Engineer: The target is an MmcQ/YjbR family DNA-binding protein, and its site combines lysine-rich strands with aromatic side chains. Its sequence is: MVELETCHQLACSLPEVTEKPHFDKLSFRVGGKVMATLNRNENRICVKLSDMDQDLFCTFDRTVIYPVPNKWGKQGWTLINLQHVAEETLLDALRAAYRHVAPKKLAALLPAPDDNL

The starting design, a minibinder of 66 residues, is: GRYTPEEQIAIVEDTMRRMEALRARGGVTSDDIEEVFFLAAQLIQNPSMQEYLDSEYDAEMRLADQ

Here is the predicted structure of the unmutated complex.
Amino acid sequence: MVELETCHQLACSLPEVTEKPHFDKLSFRVGGKVMATLNRNENRICVKLSDMDQDLFCTFDRTVIYPVPNKWGKQGWTLINLQHVAEETLLDALRAAYRHVAPKKLAALLPAPDDNL
Amino acid sequence: GRYTPEEQIAIVEDTMRRMEALRARGGVTSDDIEEVFFLAAQLIQNPSMQEYLDSEYDAEMRLADQ
């Protein structure tokens, strides 16, 4: 379980990430592009993943991490249930979304993906 | 849902304004279009408005491919 405030802090910890409200959701952006949207009312965050990363994270536990159940899921948009995700897993997913969306020079600032899984 | 019919109309209008602003800027990418319509799709509850936005998204994506 990850608290909304912790989720917010993890997303904002990424280099040059900015946040903007969009109606009742909070978007997180890098390089002018949305990498994630937070639904505080439903304790869910939606992250934009590559096809490979979406498959990887969703295969681990599809009851917690799953594609959006419409055409947006096929574009890589992936829902994470904050009530049942481990903080480490959420940070890994946020970093994967960042690497997918951010300009390459910003993505290079992150640690390389962890190989020990 | 959480939005009145008026609020959902405002979301659609905001979406179309954002798309117009992108077009005025020039150099519109498929990622730009996807973002605008994805943000709206998370909010819209009315099925007819969802269909309208889906149709507009497809049209913008086709134009971006030209």
């Amino acid at each position: 379980m990850v608290e909304l405030e912790t989720c917010h802090q993890l997303a904002c910890s990424l280099p040059e990430v900015t946040e903007k409200p969009h109606f009742d959701k909070l978007s997180f952006r890098v390089g002018g592009k949305v990498m994630a949207t937070l639904n505080r009312n439903e304790n869910r965050i939606c992250v934009k993943l590559s096809d490979m990363d979406q498959d990887l994270f969703c295969t681990f536990d599809r009851t917690v991490i799953y594609p959006v159940p419409n055409k947006w899921g096929k574009q890589g948009w992936t829902l994470i249930n904050l009530q049942h995700v481990a903080e480490e897993t959420l940070l890994d997913a946020l970093r994967a979304a960042y690497r997918h969306v951010a300009p390459k020079k910003l993505a290079a600032l992150l640690p390389a993906p962890d190989d020990n899984l | 849902g959480r939005y009145t019919p008026e609020e959902q109309i405002a979301i659609v209008e905001d979406t179309m304004r954002r798309m117009e602003a992108l077009r005025a800027r020039g150099g519109v990418t498929s990622d730009d279009i996807e973002e605008v319509f994805f943000l709206a799709a998370q909010l819209i509850q009315n099925p007819s408005m969802q269909e309208y936005l889906d149709s507009e998204y497809d049209a913008e994506m086709r134009l971006a491919d030209q």

Analyst: The binder's second helix lies across target V34, T37, W72 and W77. Its first helix meets target F23, and its third reaches target K71. All structures and outcomes here are computed predictions, not measurements.

Engineer: The first step mutates the binder with E35→S and Y57→H. E35 pairs with target R29 and touches target V34, while Y57 rests on target K71 and W72. Does binding go down?

Analyst: Yes, predicted binding falls sharply, with no reliable placement for the binder. Losing both an acid and a broad packing surface may be why. The start remains the parent, the design each mutation builds on.

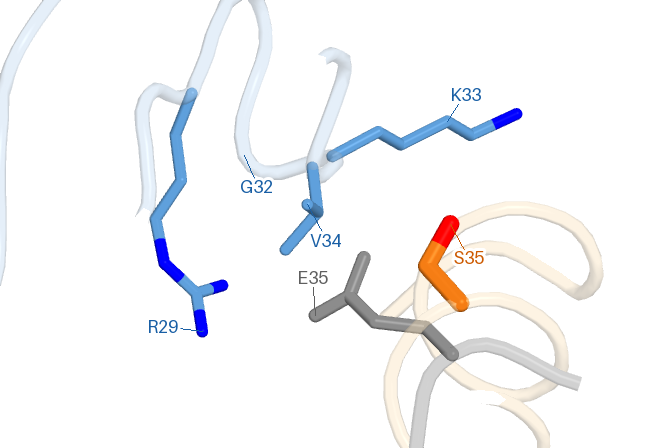
E35→S overlaid on the parent's pose, with the old side chain gray, the new one orange, and target R29, K33 and V34 blue. Throughout, dashed lines are the polar contacts of just the one model drawn; a bond that most other predictions lack is treated as absent in the text.

Engineer: Do L39→R and Y57→S improve binding, or are they a liability? L39 touches target H22, and Y57 covers target K71 and W72.

Analyst: They're a serious predicted liability, leaving the pose uncertain. Arginine may be repelled by this basic site, and serine offers little packing.

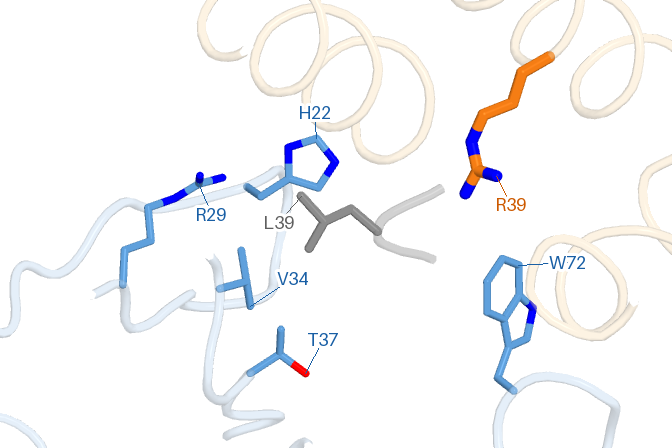
L39→R overlaid on the parent's pose, near target H22, R29 and V34.

Engineer: E35→D shortens the acid paired with target R29, and A41→S adds a hydroxyl where alanine meets target W72. Harmful or helpful?

Analyst: Helpful in the prediction, so this becomes the parent. Binder D35 gives up target R29 but keeps the hydrogen bond to target V34's backbone, and binder S41 hydrogen-bonds to target W72. Binder D31 gains a salt bridge to target K48, and binder E34 a hydrogen bond to target Q75. This polar network may explain the gain, though neither mutation can be credited alone.

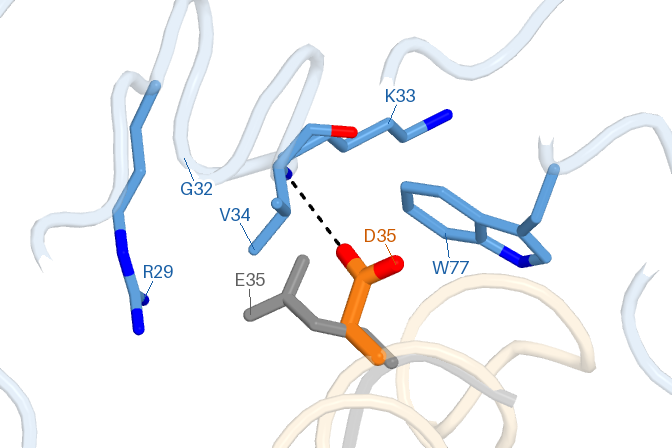
E35→D beside target R29, K33 and V34.

Engineer: Next come D35→V and L39→Y. D35 bonds to target V34's backbone, and L39 now touches target H22 and V34. Does binding drop?

Analyst: Yes, it is predicted to drop steeply, and no convincing pose emerges. Valine's side chain cannot hydrogen-bond, and tyrosine may be too bulky.

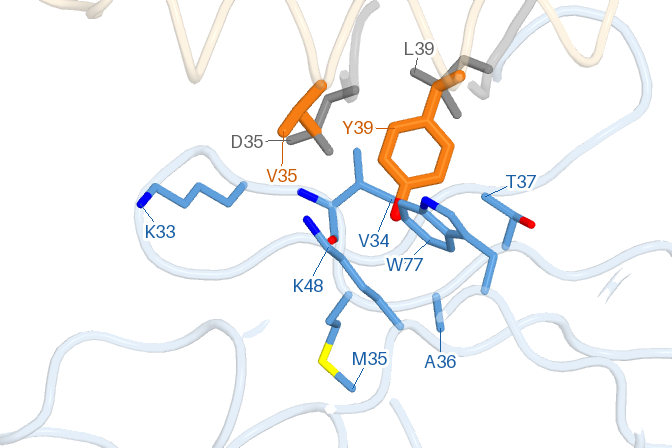
L39→Y and D35→V overlaid on the parent's pose, near target K33, V34 and T37.

Engineer: I11→R replaces a first-helix contact with target F23, and L39→E changes the leucine against target H22 and V34. Improvement or liability?

Analyst: A large computed liability, with no dependable pose. Both put charge where nonpolar packing is probably needed.

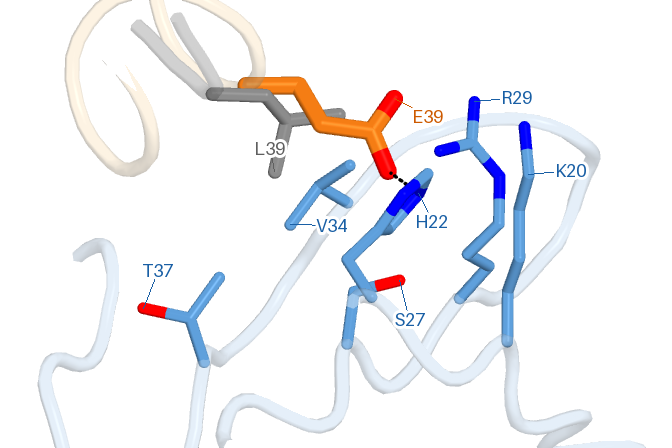
L39→E among target H22, R29 and V34.

Engineer: D35→A removes the acid at target V34, and Q45→A changes a loop residue with no lasting target contact. Does that harm or help the complex?

Analyst: It greatly harms the modelled complex, whose arrangement becomes uncertain. Losing aspartate's hydrogen bond to the target backbone seems the likelier cause.

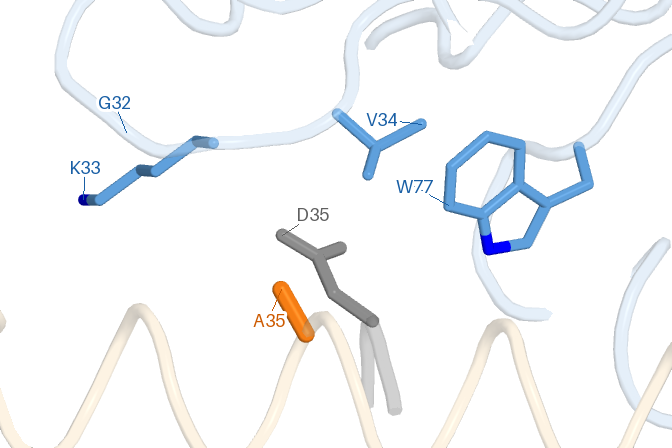
D35→A overlaid on the parent's pose, near target K33 and V34.

Engineer: Consider G1→S and Y57→L. G1's backbone bonds to target D24, while Y57 contacts target K71, W72 and Q75. Does binding weaken?

Analyst: No, predicted binding stays about level, and the parent stays. Binder S1 bonds to target D24 and binder L57 still meets target W72, although binder E34 loses its polar links. Nonpolar packing may be enough at binder position 57.

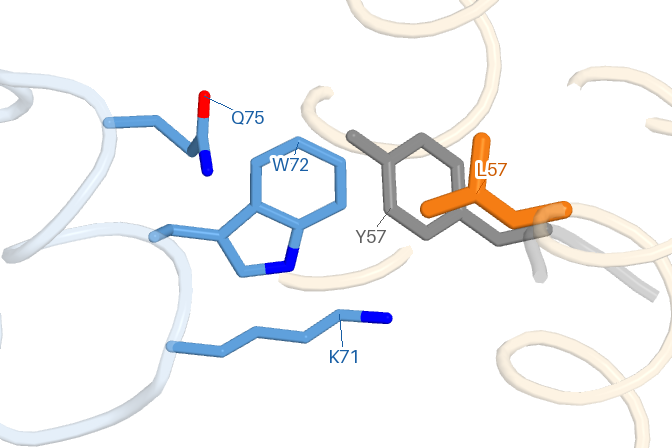
Y57→L beside target K71, W72 and Q75.

Engineer: Do F38→M and D54→L improve binding or cost it? F38 nestles against target C46, W72 and W77, and D54 pairs with target K71.

Analyst: They cost it heavily in the prediction. Binder M38 keeps the tryptophans but misses target C46. Binder L54 lies against target K71 and W72, while binder D58 takes over the salt bridge. With that bridge replaced, the missing ring may matter more.

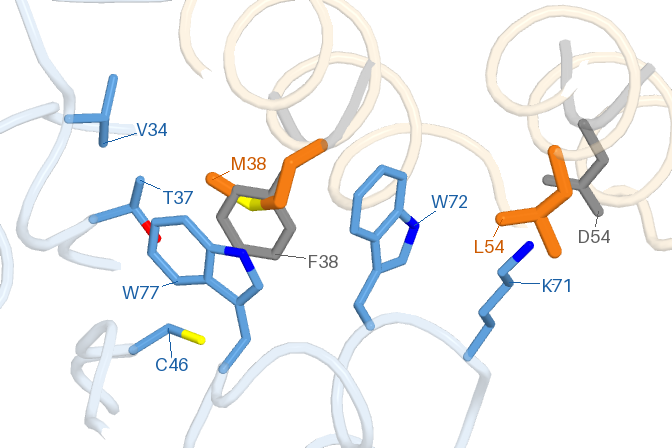
F38→M and D54→L with target C46, K71, W72 and W77.

Engineer: Q42→N shortens the side chain bonded to target T37, and Y57→N replaces the ring on target K71 and W72. Harmful or helpful?

Analyst: Very harmful, as modelled, and the binder finds no clear position. Asparagine may be too short at the first position and too polar at the second.

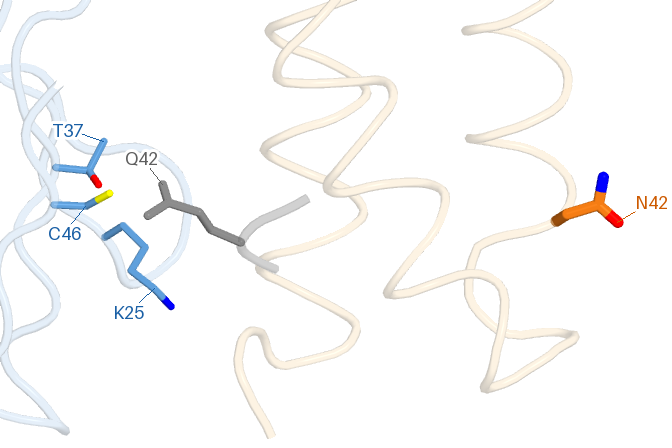
Q42→N overlaid on the parent's pose, near target K25, T37 and C46.

Engineer: Does binding fall after E34→S and F38→P? E34 links to target K48, Q75 and W77, and F38 sits against target C46, W72 and W77.

Analyst: Yes, expected binding falls a long way, with no trustworthy pose. Proline probably distorts the binder's second helix, and serine cannot form a salt bridge.

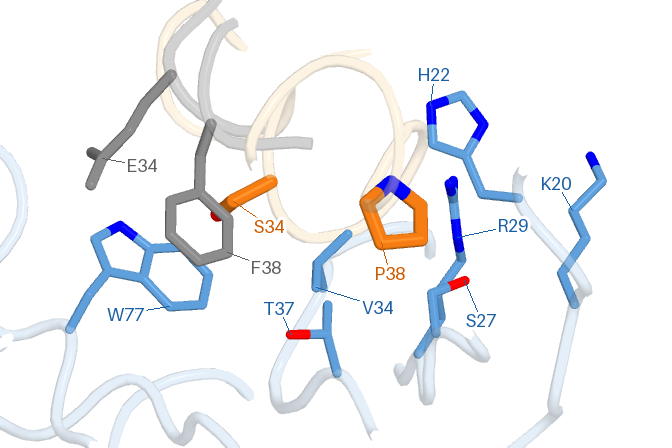
E34→S and F38→P overlaid on the parent's pose, with target V34, T37 and W77.

Engineer: D14→G removes a side chain touching target F23, and E34→W replaces the acid paired with target K48. Gain or liability?

Analyst: A major predicted liability, and the placement is unresolved. Glycine may loosen the binder's first helix, while tryptophan trades a complementary charge for bulk.

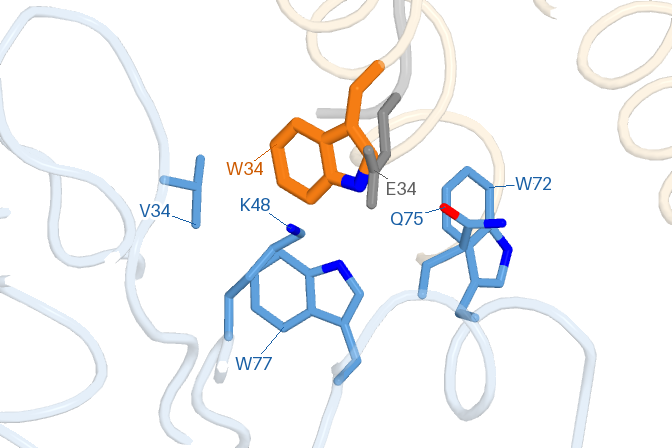
E34→W among target K48, W72, Q75 and W77.

Engineer: Are Y3→R and L39→T harmful or helpful? Y3, in the binder's opening loop, rests on target F23 and hydrogen-bonds to target D24, while L39 lies against target H22 and V34.

Analyst: Very harmful, as computed. Binder R3 forms a salt bridge with target D24 but sits near the like charge of target K25. Binder T39 only grazes target H22, R29 and V34, and binder D31 loses its bridge to target K48. Repulsion and looser packing may both contribute.

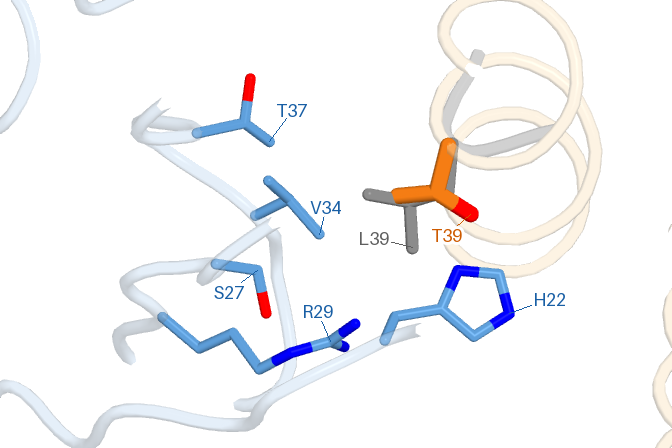
L39→T beside target H22, R29 and V34.

Engineer: Does binding go down after E34→T and Y57→T? E34 pairs with target K48, and both old residues touch target W72 and Q75.

Analyst: Yes, it goes far down in the prediction, with no settled pose. Threonine is probably too short for either role, and its branching suits helices poorly.

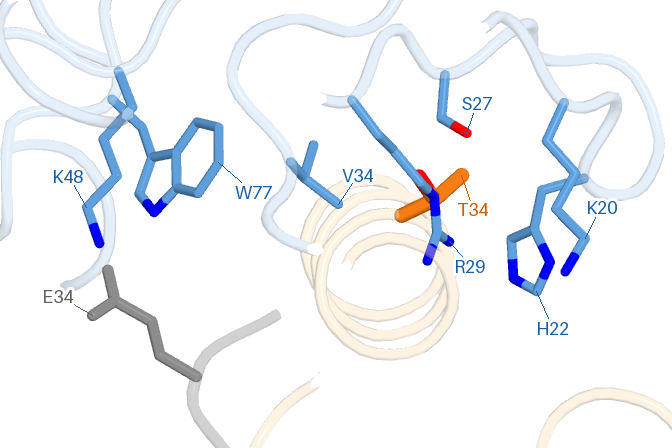
E34→T overlaid on the parent's pose, with target V34, K48 and W77.

Engineer: D35→M changes the acid at target V34, and F38→I the ring against target C46, W72 and W77. Improvement or liability?

Analyst: A liability, with computed binding much weaker. Binder M35 touches target K33 and V34 without the backbone hydrogen bond, and binder I38 misses target C46, as methionine does there. Nonpolar contact alone may not replace the acid or the ring.

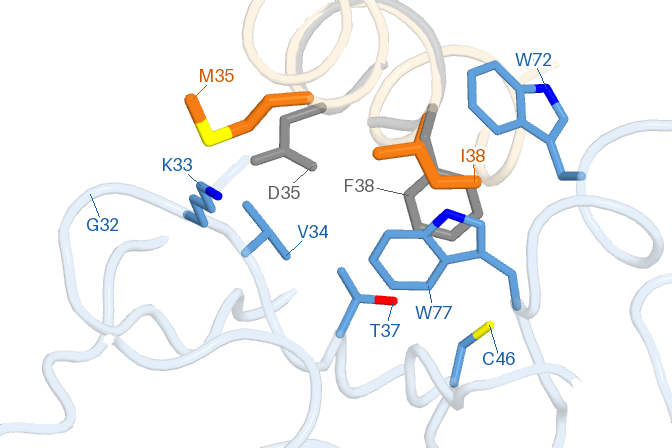
D35→M and F38→I with target K33, V34, C46, W72 and W77.

Engineer: Do D14→M and F37→I harm or help the complex? D14 leans on target F23, and F37 on target W72.

Analyst: They're predicted to harm it severely. Losing aromatic packing may contribute, but without a reliable pose the contacts cannot settle the cause.

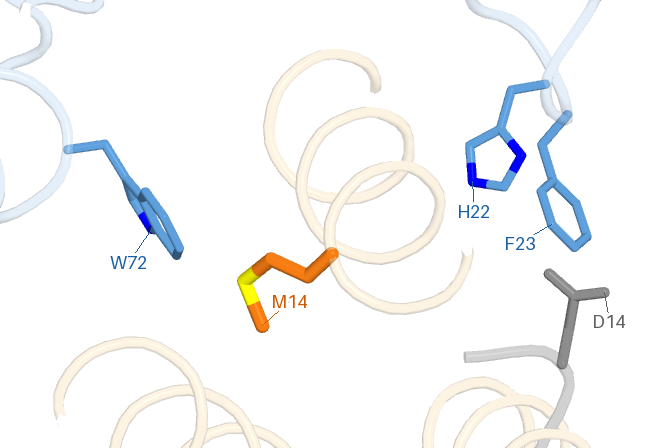
D14→M overlaid on the parent's pose, with target H22, F23 and W72.

Engineer: Q42→E puts a charge on the residue bonded to target T37, and A64→L changes a third-helix residue with no steady target partner. Does binding decline?

Analyst: No, modelled binding rises instead, and both mutations pass into the new parent. Binder E42 keeps the bond to target T37 and adds packing and a backbone hydrogen bond with target K25. Binder L64 makes no lasting contact. An acid near that lysine plausibly helps, though the step doesn't isolate it.

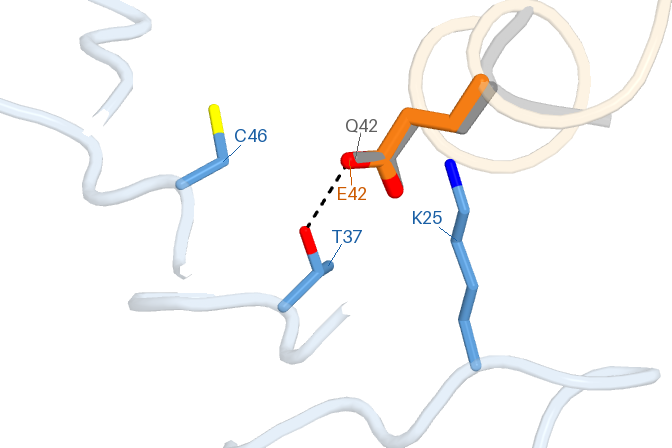
Q42→E beside target K25, T37 and C46.

Engineer: Take R2→I and L43→H. R2 forms a salt bridge with the target's own E42, and L43 rests on target F23 and K25. Gain or liability?

Analyst: Neither; predicted binding holds roughly level, and the parent is kept. The bridge goes, but binder H43 retains leucine's contacts, reaches target H22 and bonds to target D24. Gains may offset losses.

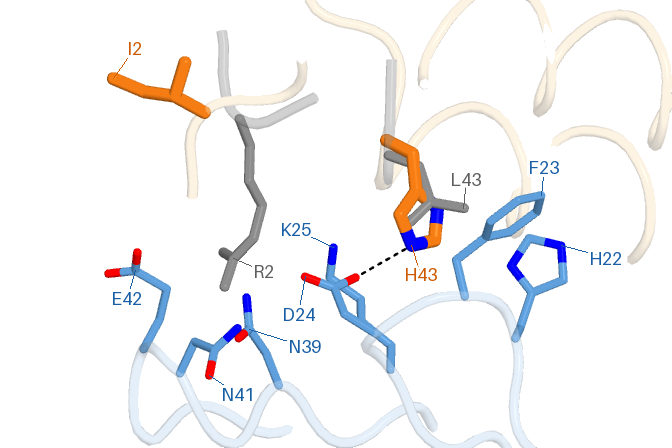
L43→H and R2→I with target H22, F23, D24, K25 and E42.

Engineer: What about R18→K with L43→H? R18 sits near the like charges of target K20 and R29, and L43 on target F23 and K25. Harmful or helpful?

Analyst: The prediction is about neutral, so neither mutation is carried forward. Binder K18 hydrogen-bonds to target H22, and binder H43 lies against target H22, F23 and K25. Histidine seems an adequate substitute for leucine here.

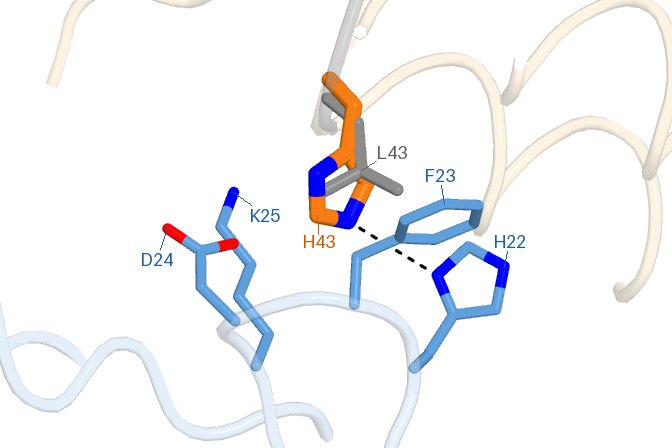
L43→H beside target H22, F23 and K25.

Engineer: Does binding drop after R2→I and D32→E? R2 pairs with target E42, and D32 has no consistent target contact.

Analyst: No, it stays roughly level as computed, and the parent stands. Neither new residue holds a target contact, suggesting that the salt bridge is dispensable.

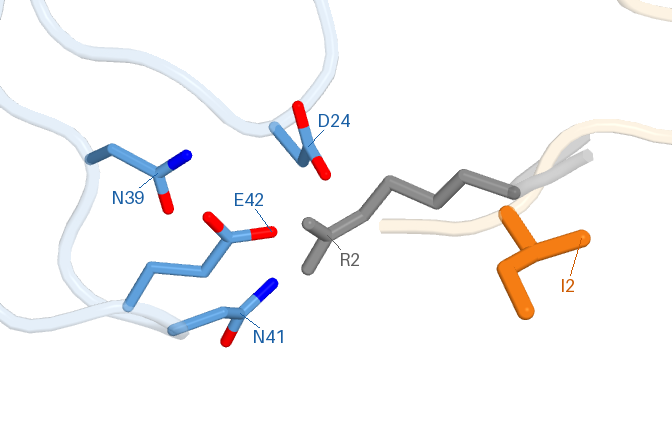
R2→I with target D24, N39, N41 and E42.

Engineer: Which design comes out best?

Analyst: The one carrying E35→D, A41→S, Q42→E and A64→L. It has a confidently modelled interface and is predicted to bind far better than the start: GRYTPEEQIAIVEDTMRRMEALRARGGVTSDDIEDVFFLASELIQNPSMQEYLDSEYDAEMRLLDQ

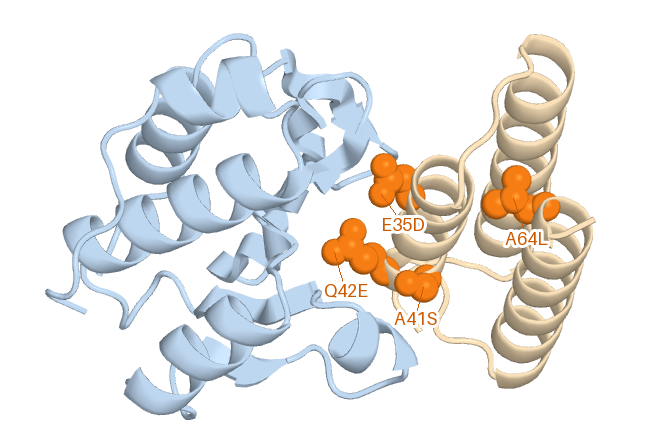
The final complex, with the target pale blue, the binder pale orange and side chains that differ from the start as orange spheres.

Engineer: What does this target want from a binder?

Analyst: The predictions favor a second helix with acids around an aromatic centre. Binder D31 and E34 pair with target lysines, binder D35 bonds to target V34's backbone, and binder E42 meets target K25 and T37. Binder F38 fits against target C46, W72 and W77, while binder F37, S41 and Y57 surround target W72. Leucine is favored at binder position 39, tyrosine or leucine at 57, and leucine or histidine at 43. Binder I11 and D14 cover target F23.

Because the mutations come in pairs, individual blame is uncertain. Still, the predictions favor avoiding loss of the binder's acids at 34 and 35 or its rings at 37 and 38, charged or polar replacements at 39, and smaller polar residues at 57.